Student: One phenylalanine stands out on this helical face of Cmr5, a bacterial CRISPR type III-B protein, with methionine, alanines and lysine nearby. How does a 66-residue minibinder meet it?

The target sequence is MRTLGQMRSEFALKKVLENQTLKTLKPFSAGAPSMILQNGFGQALAFWAAKGKYEHMALLTVIREWFNKNGNDFFKSNTLEEFMIKISESSQQDYFEAQQETMHLLEWVKRYANAFIKDIQKEEA

The starting binder is SASAALEALRQLRRKFRERYNQFAAESGADDDDEGEFYVEMAFLRKYPGIFREFLEALAEYLRASQ

Computed backbone of the complex, before any changes:
Amino acid sequence: MRTLGQMRSEFALKKVLENQTLKTLKPFSAGAPSMILQNGFGQALAFWAAKGKYEHMALLTVIREWFNKNGNDFFKSNTLEEFMIKISESSQQDYFEAQQETMHLLEWVKRYANAFIKDIQKEEA
Amino acid sequence: SASAALEALRQLRRKFRERYNQFAAESGADDDDEGEFYVEMAFLRKYPGIFREFLEALAEYLRASQ
Repeated sequence: MRTLGQMRSEFALKKVLENQTLKTLKPFSAGAPSMILQNGFGQALAFWAAKGKYEHMALLTVIREWFNKNGNDFFKSNTLEEFMIKISESSQQDYFEAQQETMHLLEWVKRYANAFIKDIQKEEA
Repeated sequence: SASAALEALRQLRRKFRERYNQFAAESGADDDDEGEFYVEMAFLRKYPGIFREFLEALAEYLRASQ
């Protein structure tokens, strides 16, 4: 039987490898857990969605897919917009638990992005 | 209409980006990844209502799409 922690780590690795060519995900993922911790889950996600760069949208997609796969059924969603609305509609307890789960997930994403996403060579066109 | 609500969401994103870009320029931070992270954190501290504003636009979009 696999623990939730093992499944989270495996999922994060898979998603980082799938996004391996997105160079900007590496530095973005390094700071993402801190943004959630210091500013709150909803604030961080809304800011990322508002900026909407490729790395922001990629990380938001990873988070949503994790909740679809292994999260509380309440958070299952077909679009990022639905996911964010469900976060705002969640009970205080569900919101807190979702924030903590996302923090755990993003620590693994940060570690794997640091290990597996390489800088693009400067001579690339 | 759903079209009008989507345009309102796009305008909100442009407004946030303009605020962010102006804030970043005023901060004098370097254009590297460490500088961007610092500016992003400082911006979030200064504008704590982003979630509410963005959710209001999203809710209108979803309502208009029914």

Tutor: All three binder helices reach that residue, the target's Phe47. Every structure and binding effect here is computed, not measured. Each candidate mutates the best binder so far, the template, and is compared with it.

Student: The first changes arginine 17 to glycine, glutamate 36 to asparagine and leucine 62 to phenylalanine. Arg17 hydrogen-bonds to the backbone of target Lys51, Glu36 forms salt bridges with target Lys51 and Lys53, and Leu62 touches target Ile85.

Tutor: Predicted binding is much weaker, with no reliable placement of the binder. Losing polar links and putting flexible glycine in a helix could both hurt, but the effects cannot be separated.

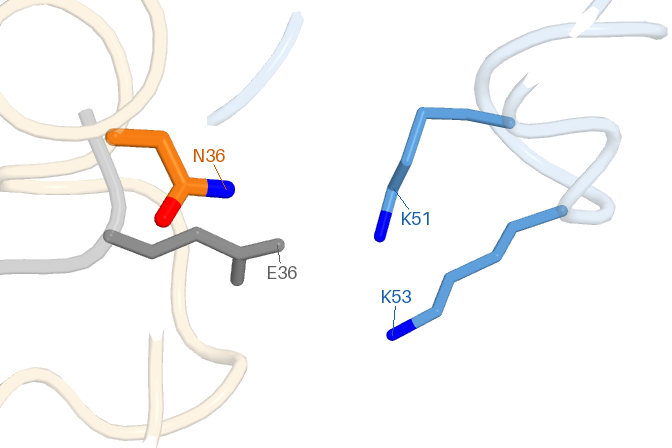
Glutamate 36 to asparagine beside target Lys51 and Lys53, with the old side chain gray, the new one orange and target residues blue. Dashes in these pictures mark polar contacts in a single prediction; only those that persist from model to model count as bonds in the text.

Student: What about glycine 35 to valine, in helix 2? That glycine has no lasting contact with the target.

Tutor: Predicted binding is probably weaker, so the template stays. Valine makes no lasting contact either, leaving the result unexplained by the interface.

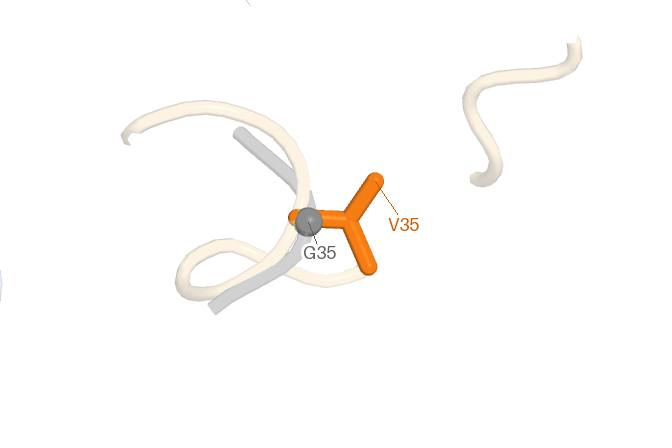
Glycine 35 to valine, with no target residue near enough to draw.

Student: And phenylalanine 51 to isoleucine, in helix 3? Phe51 lies against target Gly42, Gln43, Ala46 and Ser88, with a backbone hydrogen bond to Gln43.

Tutor: The modelled interface improves, and this becomes the template. Ile51 meets target Gln43 and Phe47, and binder Leu55 gains target Ala46, although the backbone bonds from binder positions 48 and 51 to Gln43 go. A compact, branched side chain may let the helix sit more snugly.

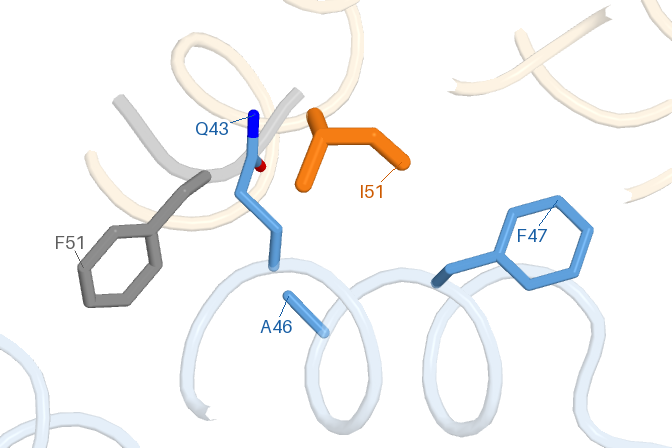
Phenylalanine 51 to isoleucine near target Gln43, Ala46 and Phe47, with the old binder overlaid on the new pose.

Student: Suppose we change leucine 44 to phenylalanine, isoleucine 51 to valine and alanine 59 to isoleucine. Leu44 touches target Met35, Asn39 and Phe47, Ile51 meets target Gln43 and Phe47, and Ala59 rests on target Ile85.

Tutor: The modelled interface deteriorates sharply, and no dependable pose emerges. Extra bulk at 44 or 59 might crowd the target, or valine might leave a gap.

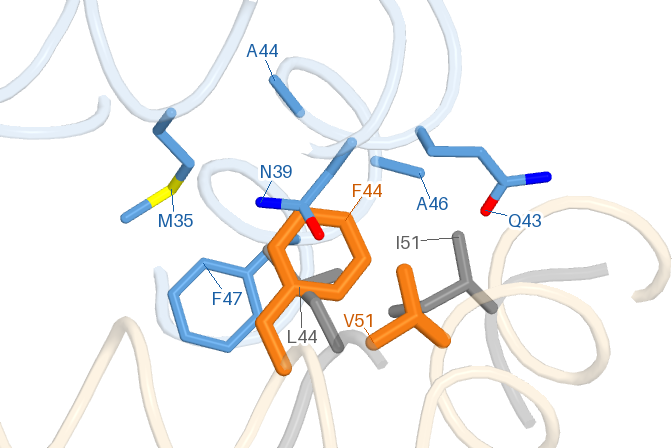
Leucine 44 to phenylalanine and isoleucine 51 to valine, near target Met35, Asn39, Gln43 and Phe47.

Student: How about phenylalanine 16 to methionine, glutamate 40 to alanine and arginine 52 to glutamine? Phe16 covers target Phe47, Ala50 and Lys51. Glu40 touches target Met35 and Phe47 and pairs with Lys51, while Arg52 grazes target Gln43.

Tutor: This gives far weaker predicted binding. Met16 keeps the same partners, but Ala40 retains only Phe47 and Gln52 has no stable contact. Binder Tyr20 loses a hydrogen bond to target Lys51, while binder Phe54 gains target Ala46. The shortened side chain at 40 is a plausible cause, though not an isolated one.

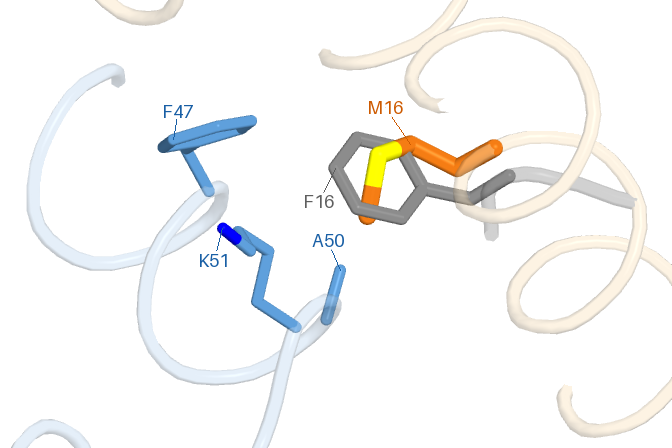
Phenylalanine 16 to methionine beside target Phe47, Ala50 and Lys51.

Student: Take glutamate 36 to aspartate, glutamate 40 to aspartate and leucine 44 to arginine. Both glutamates pair with target Lys51, Glu36 also with Lys53, and positions 40 and 44 both touch target Met35 and Phe47.

Tutor: Predicted binding is weaker. Asp36 falls out of contact, Asp40 keeps its salt bridge and Phe47, and Arg44 keeps Phe47 while hydrogen-bonding to target Asn39 and Gln43. Binder positions 40, 41 and 44 all lose target Met35, and binder Phe37 loses target Gly31. The new hydrogen bonds apparently cannot repay those losses.

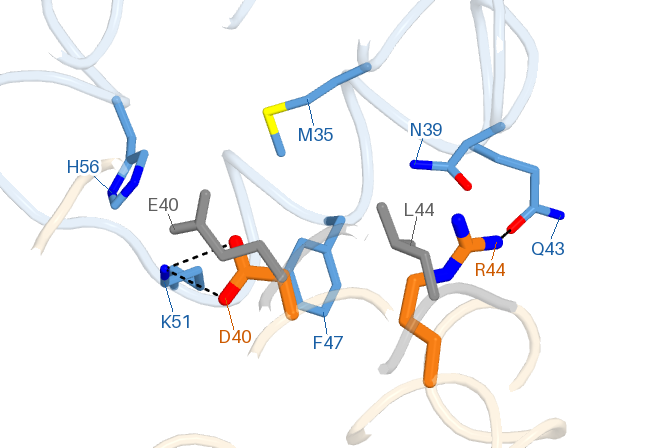
Glutamate 40 to aspartate and leucine 44 to arginine, near target Met35, Asn39, Gln43, Phe47 and Lys51.

Student: What of arginine 13 to valine, phenylalanine 37 to methionine and isoleucine 51 to phenylalanine? Arg13 hydrogen-bonds to the backbone of target Ala49, Phe37 covers target Gly31, Ser34 and Met35, and Ile51 meets target Gln43 and Phe47.

Tutor: The modelled interface deteriorates badly, leaving the binder's position uncertain. The starting design docks with Phe51, so that reversal alone seems an incomplete explanation. Removing the hydrogen bond or the ring at 37 may contribute.

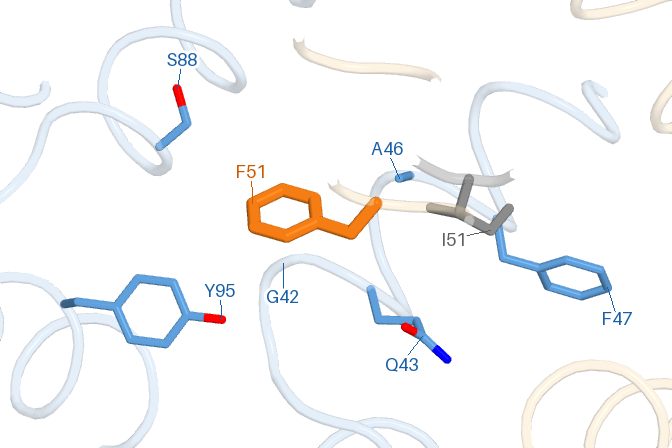
Isoleucine 51 to phenylalanine near target Gly42, Gln43, Ala46, Phe47 and Ser88.

Student: And phenylalanine 37 to aspartate by itself, over that same patch of target Gly31, Ser34 and Met35?

Tutor: Predicted binding is much weaker, with no trustworthy pose. Glycine has no side chain, so it leaves a flat surface that a ring can cover. Aspartate probably covers too little and brings a charge that is costly to bury.

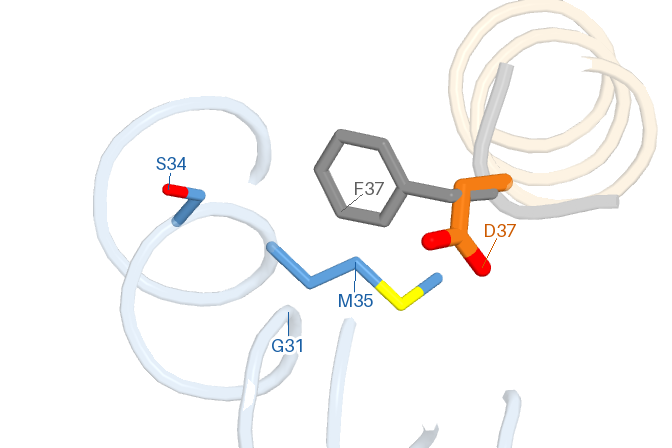
Phenylalanine 37 to aspartate beside target Gly31, Ser34 and Met35.

Student: What does leucine 44 to methionine do? The leucine sits among target Met35, Asn39 and Phe47.

Tutor: It makes predicted binding stronger, and Met44 joins Ile51 in the template. The partners are unchanged, so the contacts offer no clear explanation. A flexible, unbranched, nonpolar chain may simply fit the space better.

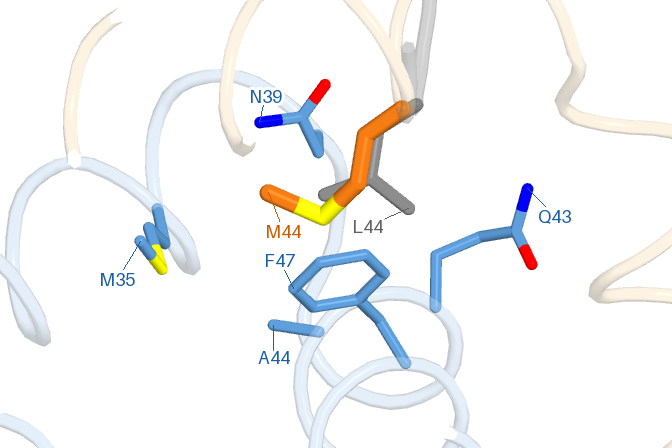
Leucine 44 to methionine among target Met35, Asn39 and Phe47.

Student: Consider glutamate 40 to methionine, leucine 55 to alanine and leucine 62 to valine. Besides touching target Met35 and Phe47, Glu40 has a salt bridge to Lys51 and a hydrogen bond to His56. Leu55 touches target Ala46, and Leu62 target Glu82 and Ile85.

Tutor: The modelled interface improves, and all three carry forward. Met40 gives up the polar links but lies against target Phe28, Met35, Phe47 and Lys51. Ala55 only brushes target Ala46 and Ile85, Val62 meets target Glu81 and Ile85, and binder Glu36 loses target Lys53. Wider nonpolar coverage or a less crowded helix 3 could be responsible.

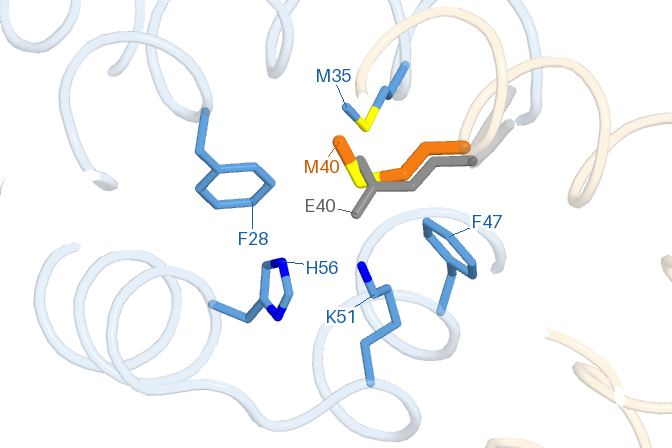
Glutamate 40 to methionine among target Phe28, Met35, Phe47, Lys51 and His56.

Student: How does isoleucine 51 to methionine fare? Ile51 now touches target Gln43, Ala46 and Phe47.

Tutor: Predicted binding becomes far weaker, and the binder has no convincing placement. Both residues are nonpolar, so shape probably matters. Methionine may fill this spot less firmly than branched isoleucine or the original rigid ring.

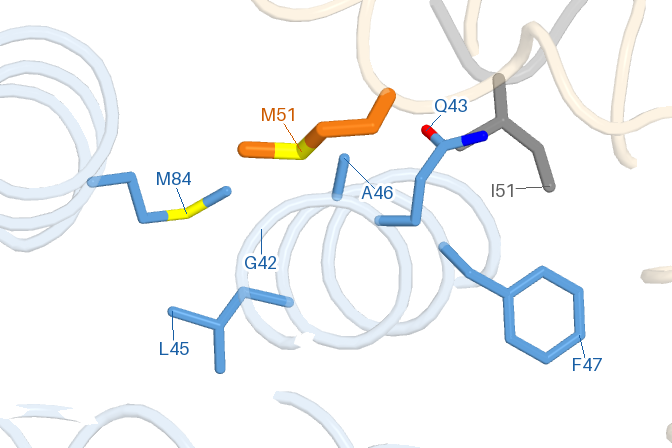
Isoleucine 51 to methionine near target Gln43, Ala46 and Phe47, with the variant overlaid on the template's pose.

Student: What about serine 27 to methionine, methionine 40 to glutamate and arginine 52 to glutamate? Ser27, in helix 1, has no regular target partner. Met40 touches target Phe28, Met35, Phe47 and Lys51, and Arg52 skims target Gln43.

Tutor: Predicted binding is about the same, so the template stands. Met27 stays out of contact, and Glu52 hydrogen-bonds to Gln43. Glu40 loses Phe28 but restores its links to target Lys51 and His56. Either long side chain seems workable at 40, though the accompanying mutations could mask a difference.

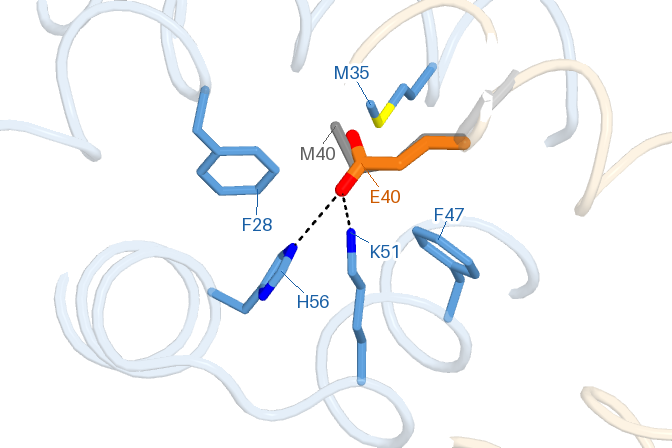
Methionine 40 to glutamate among target Phe28, Met35, Phe47, Lys51 and His56.

Student: And aspartate 33 to asparagine? Asp33, in helix 2, rests against target Pro27.

Tutor: The modelled interface is essentially unchanged, and the template keeps aspartate. Asn33 also touches Pro27, suggesting that this contact does not need a charge.

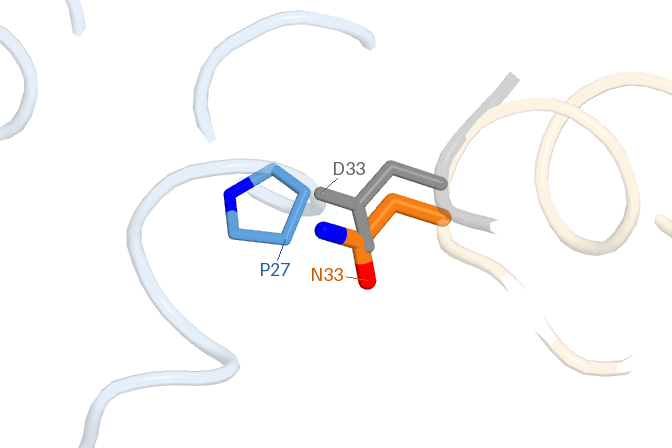
Aspartate 33 to asparagine beside target Pro27.

Student: Suppose we change methionine 41 to lysine, alanine 59 to tyrosine and arginine 63 to lysine. Met41 lies on target Met35 and Gln38, Ala59 touches target Ile85, and Arg63 has no consistent partner.

Tutor: The modelled interface deteriorates greatly. Lys41 only grazes target Ser34, Met35 and Gln38, and binder Met44 also loses Met35. Tyr59 still touches Ile85, and Lys63 remains free. A charge beside Met35 may loosen the nonpolar cluster, but tyrosine's bulk could also be to blame.

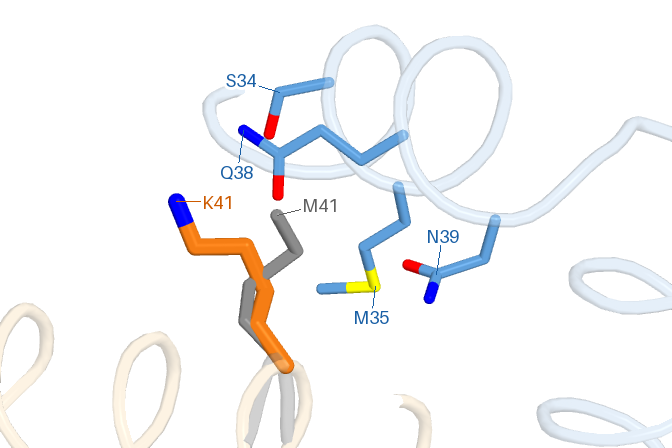
Methionine 41 to lysine near target Ser34, Met35 and Gln38.

Student: What happens with valine 62 to isoleucine? Val62 touches target Glu81 and Ile85.

Tutor: Weaker predicted binding follows, although Ile62 has the same partners. The contacts do not explain it; perhaps the larger side chain fits less comfortably.

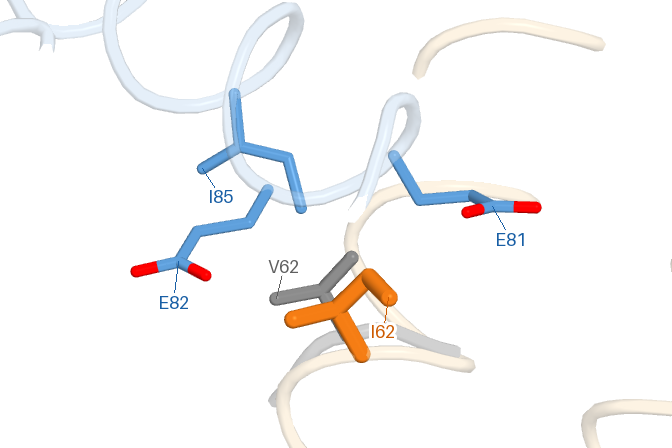
Valine 62 to isoleucine near target Glu81, Glu82 and Ile85.

Student: And methionine 40 to isoleucine, where the methionine spans target Phe28, Met35, Phe47 and Lys51?

Tutor: Predicted binding is much weaker. Ile40 keeps Met35 and Phe47 but misses Phe28 and Lys51. Binder Met44 trades target Met35 for Ala44, and binder Arg13 gains a hydrogen bond to the backbone of target Ala50. Reach seems to matter more than greasiness, since methionine and glutamate are both longer than the isoleucine, aspartate and alanine found in weaker candidates.

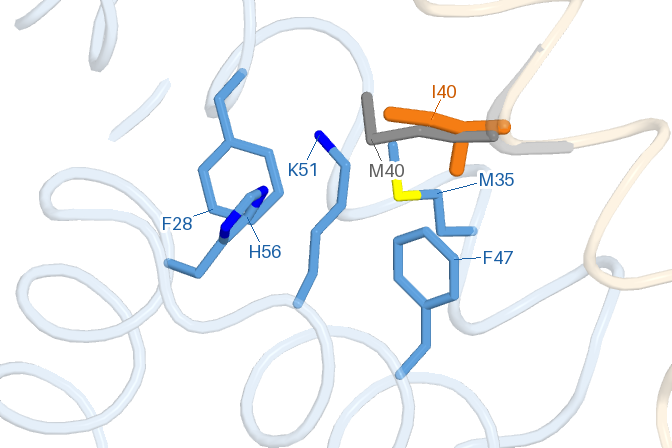
Methionine 40 to isoleucine among target Phe28, Met35, Phe47, Lys51 and His56.

Student: Which design is best overall?

Tutor: The template carrying Met40, Met44, Ile51, Ala55 and Val62. Its predicted binding is far stronger than the starting design's, and its interface is modelled with confidence.

Its sequence is SASAALEALRQLRRKFRERYNQFAAESGADDDDEGEFYVMMAFMRKYPGIIREFAEALAEYVRASQ

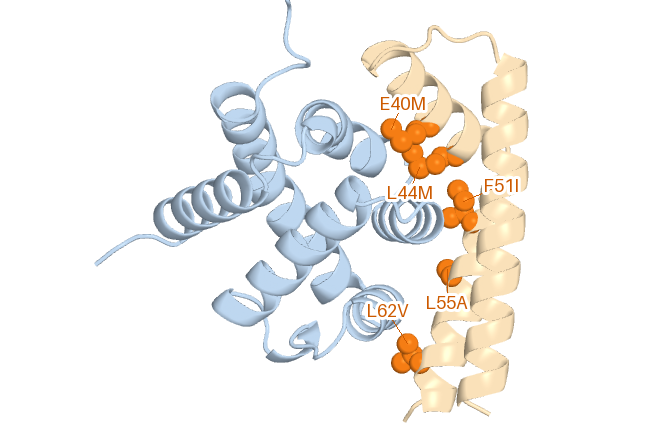
The final complex, with the target pale blue, the binder pale orange and side chains that differ from the start as orange spheres.

Student: So what does this target want from a binder?

Tutor: The predictions favor close, mostly nonpolar coverage of target Phe47 and Met35. On binder helix 2, that means a ring at 37, long methionine or glutamate at 40, and methionine at 44 and probably 41. On helix 3, they favor isoleucine at 51 and valine over isoleucine at 62, with alanines accepted at 55 and 59.

Binder Phe16, Tyr20 and Phe43 also surround target Phe47, and binder Leu58 rests on target Met84 and Ile85. Binder Arg13, Arg17 and Glu36 supply polar links around target Ala49 and Lys51, though none of these positions is tested alone.

The predictions argue against aspartate at 37, isoleucine at 40 and methionine at 51. Less certainly, because those mutations come in groups, they disfavor short side chains at 40, positive charges at 41 or 44, and bulk at 59.